Engineer: An arginine on a strand stands out in this mostly helical site. The target is a DinB-like domain-containing protein from Ignavibacteria: MGDVTQLVERYRRAYTELRASVEGLTGEQLSRKPSPEKWSIREIFQHLLDSELHTSLRIKKVLAEEKPRLSPFDQEEWARKLRYESMDPHAAVLAFGLLRELNGNLLALLTEEQWNRTGIHEERGTLSVRDLVQDAVEHGEAHLLQVRAIREAL

The starting design is a 70-residue minibinder: MTNSEYRERRRAIVERAMDDLRDAIDSGADRDTLVELADRLEDLVFGPQYGAVVGAEEAAEVLKAAKARL

Predicted structure:
Amino acid sequence: MGDVTQLVERYRRAYTELRASVEGLTGEQLSRKPSPEKWSIREIFQHLLDSELHTSLRIKKVLAEEKPRLSPFDQEEWARKLRYESMDPHAAVLAFGLLRELNGNLLALLTEEQWNRTGIHEERGTLSVRDLVQDAVEHGEAHLLQVRAIREAL
Amino acid sequence: MTNSEYRERRRAIVERAMDDLRDAIDSGADRDTLVELADRLEDLVFGPQYGAVVGAEEAAEVLKAAKARL
């Protein structure tokens, strides 16, 4: 478990990198889609916020409940029905950052036993707190690469 | 299925898509083929899909190489 310190550091760092990735972009640039089927940066940022809300709840349930069920959510349906293309990406990344700061403070207090607590995912089986945080870290880092690629093509 | 098995399956799918794109680049495939394979790889790694993301840095490098040919 020596690497959870590095994992939490990566988790916390995502906000600064994501905020920087869109500095200077206009509203039009934030709304530009690489193709009709692909998300704009605006949509990606709202997705990151809502994914973090979902993950935050999963982590808290695993810490506070015994073997909770970890419900999936339909990311494309959420994006469409919650009108991600109309959301404010600067507000989204700020809220994402605050969530990660608060969750990061909680994660820094956890014992090894707490990092190993688990919930049940219907497709992936048993997932620990560590698995959930690892997923969140990799997810944020992947979308950062995606955002940078979109920006580079502007 | 276990989380480890789930992640292993995801890795295999992403690696196959990367190999397909690498092979197309190396063989001088046409623009439409490169675009199709690149779109598939992008969807597998960066698309709005599952919670486990694997291979994103390697995929970004292969996609960059494909873009240089376009």

How do they meet?

Analyst: Every structure and binding change here is a computed prediction, with no measurement behind it. That arginine is target Arg124. From binder helix 1, Asn3 hydrogen-bonds to it, Tyr6 rests against it, and Arg7 forms salt bridges with target Asp135 and Glu138. On helix 2, Glu42 and Asp43 pair with target Lys38. The following loop reaches target Gln75 and His139, and helix 3 meets target Ala142.

Engineer: What happens with M1L at the binder's N-terminus, F46R in helix 2 and Q49N in the loop?

Analyst: Predicted binding is far weaker than at the start. Phe46 lies against target Ala142 and Gln146, and Gln49 makes a backbone hydrogen bond with target Gln75, but the variant has no reliable placement. A charge may suit the Ala142 surface poorly, though no swap is isolated.

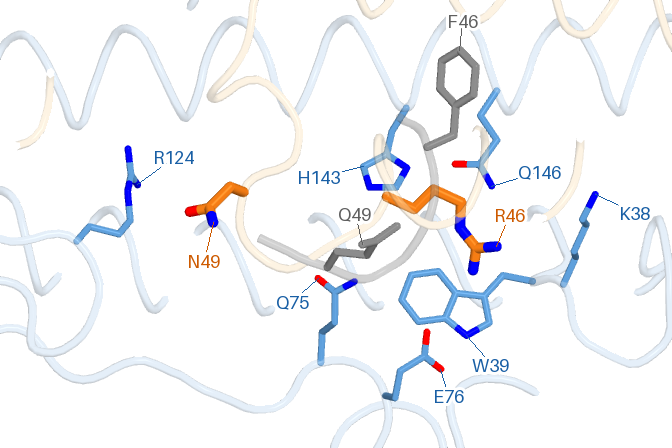
F46R and Q49N near target Gln75 and Gln146, with old side chains gray, new ones orange and target residues blue. These views use one predicted model apiece and draw its polar contacts as dashes; the text goes by what most predictions agree on, which may be fewer bonds.

Engineer: And Y6W in helix 1, Y50Q in the loop and A56S in helix 3?

Analyst: That scores level with the start, which stays. Trp6 still covers target Arg124, and Ser56 still fits against target Ala142. Position 50 only trades a faint contact with target Gln75 for one with Phe73.

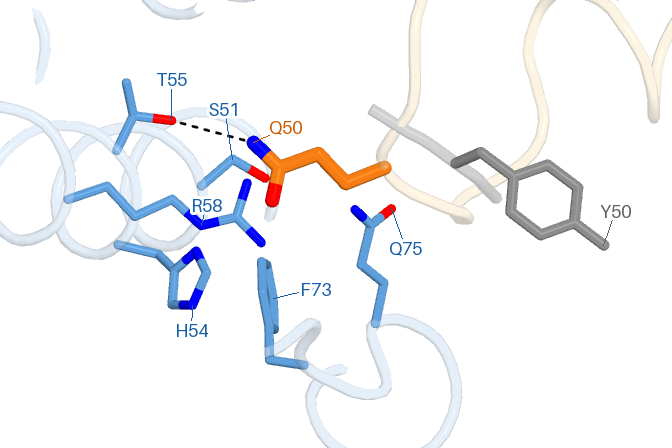
Y50Q beside target Phe73 and Gln75.

Engineer: What does F46Y do alone?

Analyst: It is predicted to boost binding, and this becomes the best design so far. Tyr46 keeps the ring against target Ala142 and Gln146, while the backbone hydrogen bond with Gln146 drops out. The added hydroxyl may suit a partly exposed surface, but the contacts don't explain the gain.

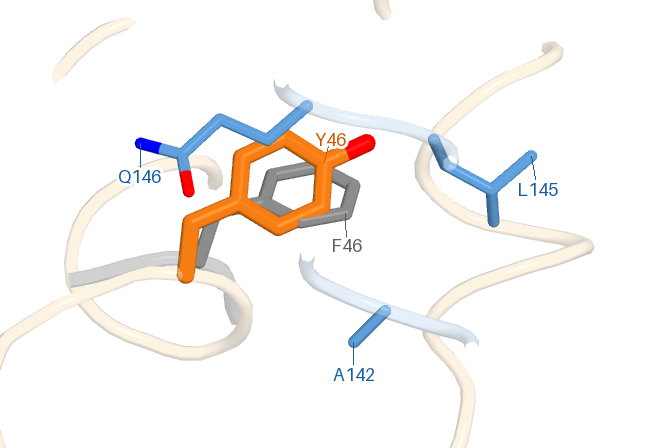
F46Y with target Ala142, Leu145 and Gln146.

Engineer: With Tyr46 carried forward, how about A56L?

Analyst: Computed binding goes down. Ala56 sits against target Ala142, and leucine also reaches Glu141 and Leu145. Since serine seems tolerated here, the likely reading is a tight space where extra bulk disturbs the fit despite adding contacts.

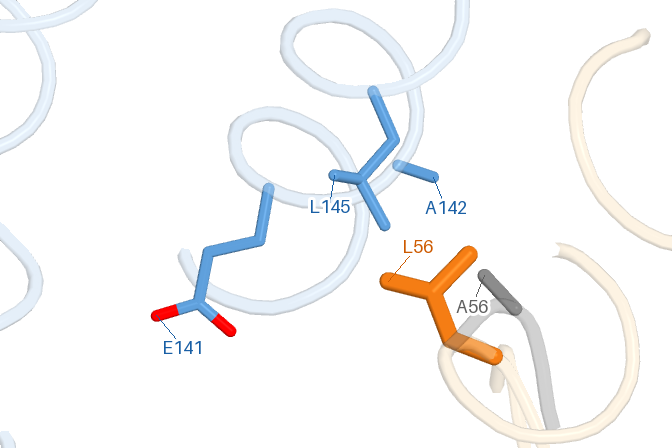
A56L facing target Glu141, Ala142 and Leu145.

Engineer: What about R7Q and R9T in helix 1, with E57Q in helix 3?

Analyst: The variant scores far below the best design so far. Neutral Gln7 loses the salt bridges with target Asp135 and Glu138. Position 9 has no lasting target contact either way, and Gln57 settles more closely on target Leu145. The lost charge pairing is the likeliest cause, although the swaps come together.

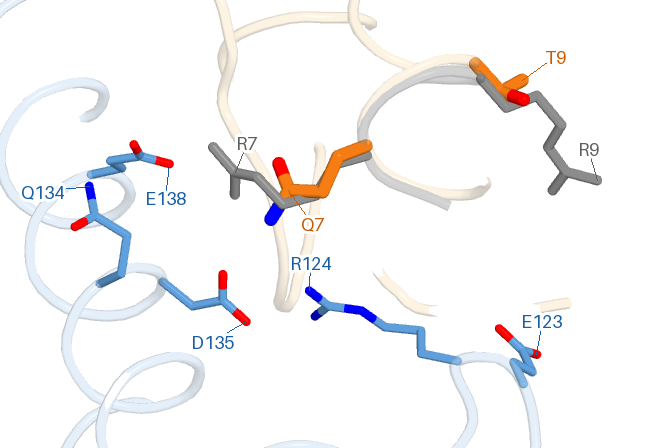
R7Q and R9T, shown with target Arg124, Asp135 and Glu138.

Engineer: Suppose helix 2 takes E42N and Y46M, along with A56L?

Analyst: It underperforms badly in silico. No dependable complex emerges to show new contacts. The swaps remove the charge facing target Lys38 and the ring on Ala142 and Gln146, and they add a leucine that is unfavorable by itself.

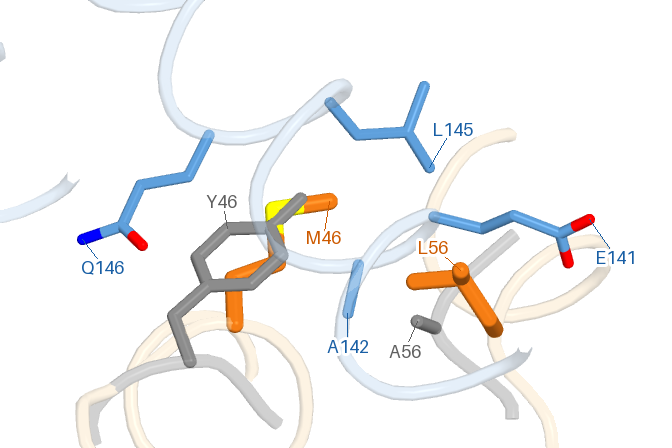
Y46M and A56L near target Ala142, Leu145 and Gln146.

Engineer: How do R9T, Y46A and the loop swap G51V fare?

Analyst: Predicted binding is much weaker, and the binder's position is uncertain. Alanine probably cannot cover target Ala142 and Gln146 as tyrosine does. Gly51 only grazes target Arg124, but branched valine could restrict the loop's shape.

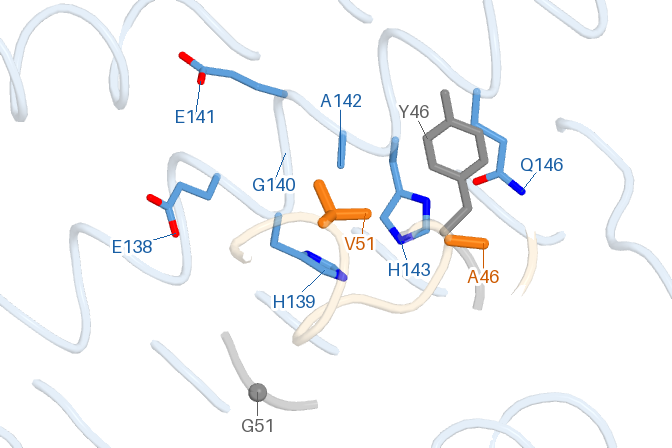
Y46A and G51V laid onto the earlier design's pose, near target His139, Ala142 and Gln146.

Engineer: And Y50R by itself?

Analyst: Computed binding is about the same, so Tyr50 stays. Neither side chain engages the target consistently, which may be why the charge matters little. Elsewhere, binder Val53 gains contact with target Glu138, while binder Pro48 loses contact with target Gln75.

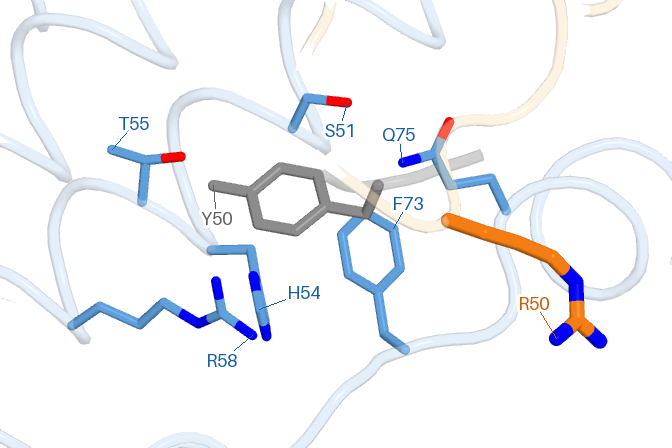
Y50R with target His54, Arg58 and Phe73.

Engineer: What comes of E42Y, Y46A and A56M?

Analyst: Together they are predicted to diminish binding sharply, leaving no trustworthy bound arrangement. Again the acid facing target Lys38 and the ring facing Gln146 go, while bulk arrives opposite Ala142. Any of these could contribute.

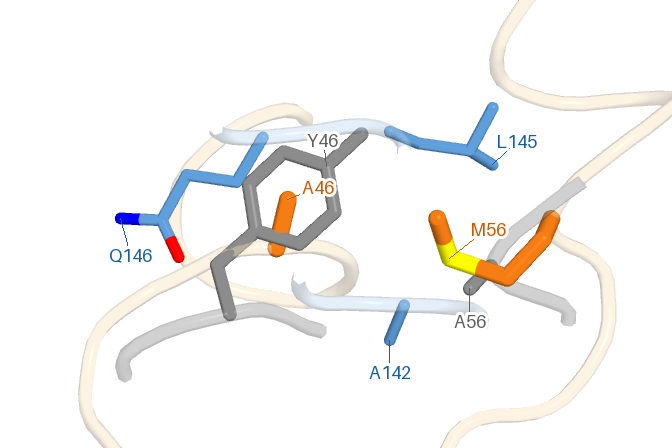
Y46A and A56M beside target Ala142, Leu145 and Gln146.

Engineer: Take E42R with P48S and A52K in the loop. What then?

Analyst: Computed binding falls steeply, and the new contacts can't be assigned. Arg42 puts a positive charge where glutamate pairs with target Lys38, so repulsion is plausible. The loop also loses rigid Pro48, which leans on target Gln75 and Glu76, and gains a lysine where Ala52 skims target Arg124 and Asp135.

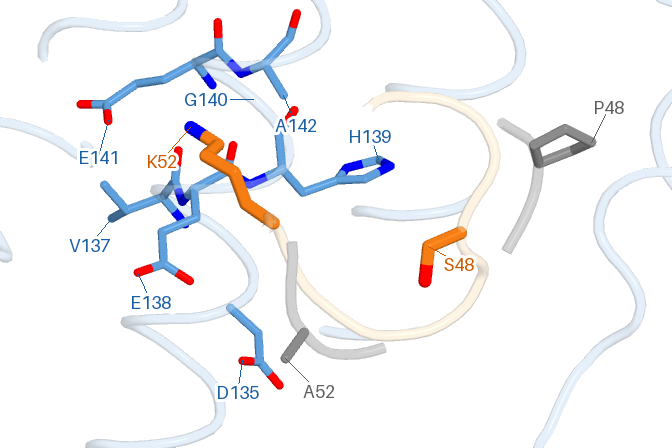
A52K and P48S laid onto the earlier design's pose, with target Asp135, Glu138 and His139.

Engineer: What about Y6H and G51Y, plus A60V in helix 3?

Analyst: That scores far below the best design so far. His6 stays on target Arg124, Tyr51 reaches target Phe73, Val60 presses on target Leu145, and binder Asn3 picks up target Asp131. These contacts don't explain the drop. Losing glycine's backbone freedom is one possibility.

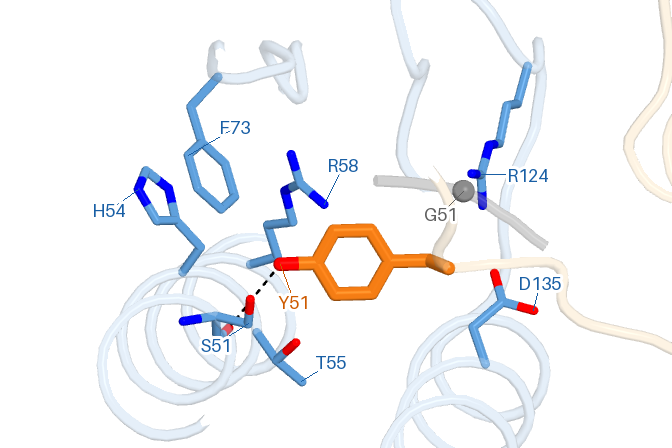
G51Y among target Phe73, Arg124 and Asp135.

Engineer: Does Y50L alone change anything?

Analyst: Predicted binding is essentially unchanged, so the swap isn't kept. Unlike tyrosine, leucine nestles against the rings of target His54 and Phe73, and binder Gly47 gains a backbone hydrogen bond with target Gln75. Those additions bring no clear benefit here.

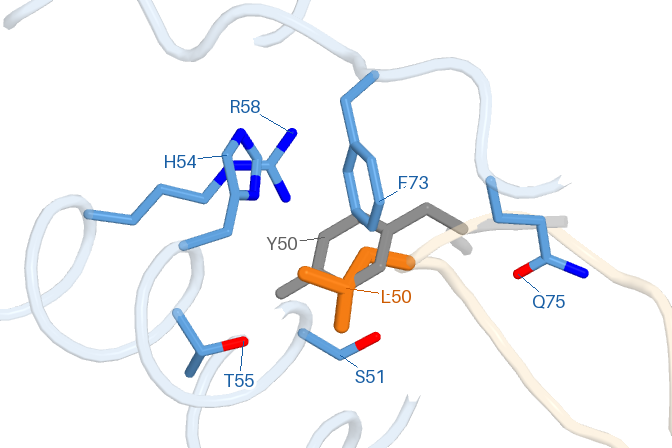
Y50L near target His54, Phe73 and Gln75.

Engineer: And Y6H, Q49H and G51W together?

Analyst: This variant underperforms in silico. His6 has only a glancing contact with target Arg124, and His49 loses the backbone hydrogen bond with target Gln75. Trp51, for all its size, merely brushes Arg124 as glycine does. Binder Asn3 gains target Asp131, apparently too little to compensate.

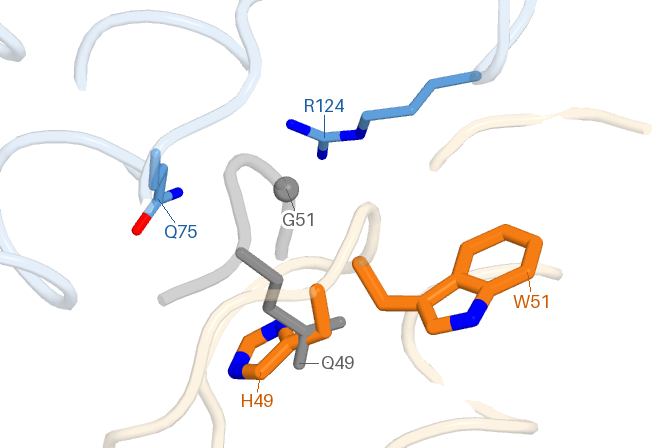
G51W and Q49H with target Gln75 and Arg124.

Engineer: How does D39L in helix 2 do with P48L and A60M?

Analyst: Predicted binding is far weaker, with no convincing docked structure. In the best design so far, Asp39 pairs with target Lys38, which leucine cannot do. Replacing Pro48 may also loosen the loop beside target Gln75 and Glu76, while Ala60 has little contact with target Leu145 to lose. The effects can't be separated.

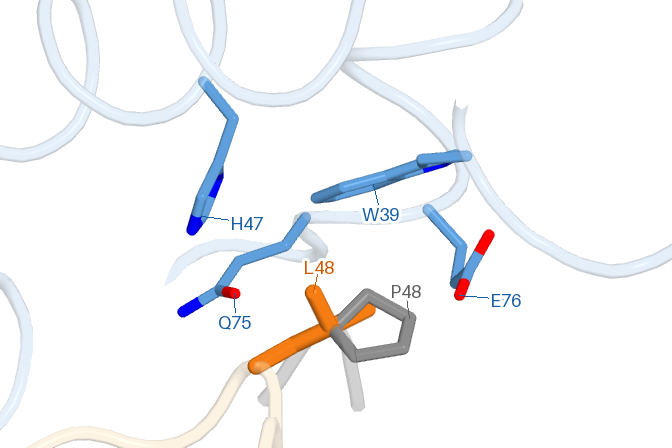
P48L beside target Trp39, Gln75 and Glu76.

Engineer: What about Q49S, Y50L and A52P, all in the loop?

Analyst: Computed binding goes up, making this the best design so far. Where Gln49 has a backbone hydrogen bond with target Gln75, Ser49 has them with target Ser51, Gln75 and His139, and also touches Phe73. Leu50 tucks against target Ser51, His54, Arg58 and Phe73. Pro52 sits firmly on target Arg124 and Asp135, which alanine hardly reaches.

Backbone hydrogen bonds also form from binder Gly47, Pro48 and Val53 to target Gln75, His139 and Glu138, respectively, though Pro48 leaves Gln75 and Glu76. Perhaps the smaller serine and stiffer proline seat the loop more closely. Y50L alone makes no clear difference, so the gain seems to need at least one of its partners.

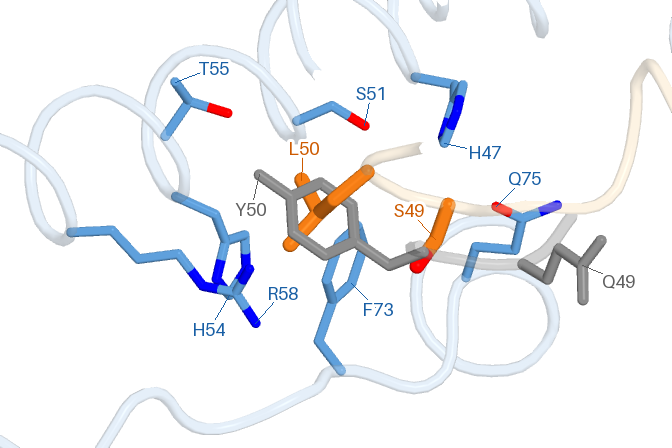
Y50L and Q49S among target Ser51, His54, Arg58, Phe73 and Gln75.

Engineer: Keeping that loop, what do R7P, E42D and Y46Q do?

Analyst: They are predicted to diminish binding greatly, and the binder can't be placed with confidence. Proline removes the charge facing target Asp135 and Glu138 and may distort helix 1. Aspartate has less reach toward target Lys38, and glutamine offers no ring to target Ala142. Each is a possible cause.

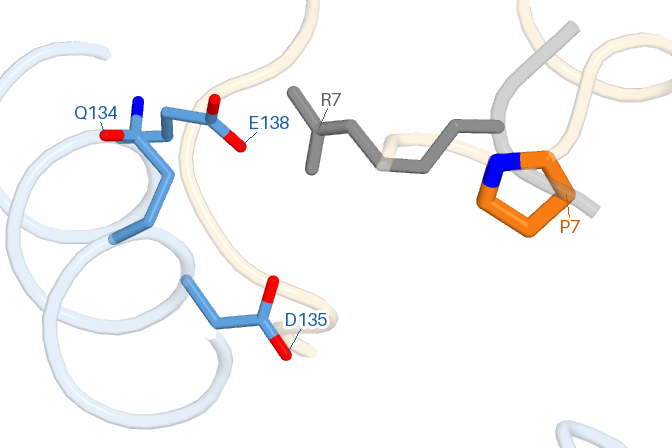
R7P laid onto the earlier design's pose, near target Gln134, Asp135 and Glu138.

Engineer: Which design is best overall?

Analyst: The one carrying F46Y, Q49S, Y50L and A52P. It scores far above the start, and its interface is predicted with confidence. Its sequence is: MTNSEYRERRRAIVERAMDDLRDAIDSGADRDTLVELADRLEDLVYGPSLGPVVGAEEAAEVLKAAKARL

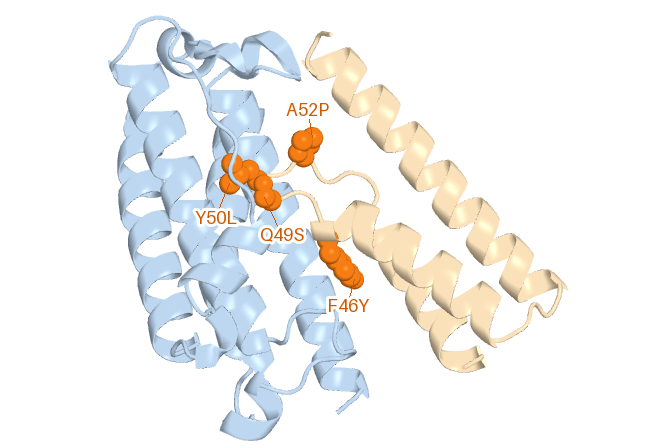
The whole final complex, with the target pale blue, the binder pale orange and side chains that differ from the start as orange spheres.

Engineer: So what does this target want from a binder?

Analyst: The predictions favor an aromatic residue at binder position 46, tyrosine over phenylalanine, against target Ala142 and Gln146, with a small residue at 56. Single swaps support the tyrosine and the small size. They also favor Ser49, Leu50 and Pro52 as a set, giving a loop that makes backbone hydrogen bonds with target Gln75 and His139 and nonpolar contact around Phe73.

On the less direct evidence of combined swaps, they favor keeping binder Arg7 opposite target Asp135 and Glu138, acids at 39 and 42 opposite target Lys38, and a large ring at 6 on target Arg124. They argue against bulk at 56, removing the ring at 46, neutralizing or reversing those paired charges, and replacing binder Pro48 or Gly51.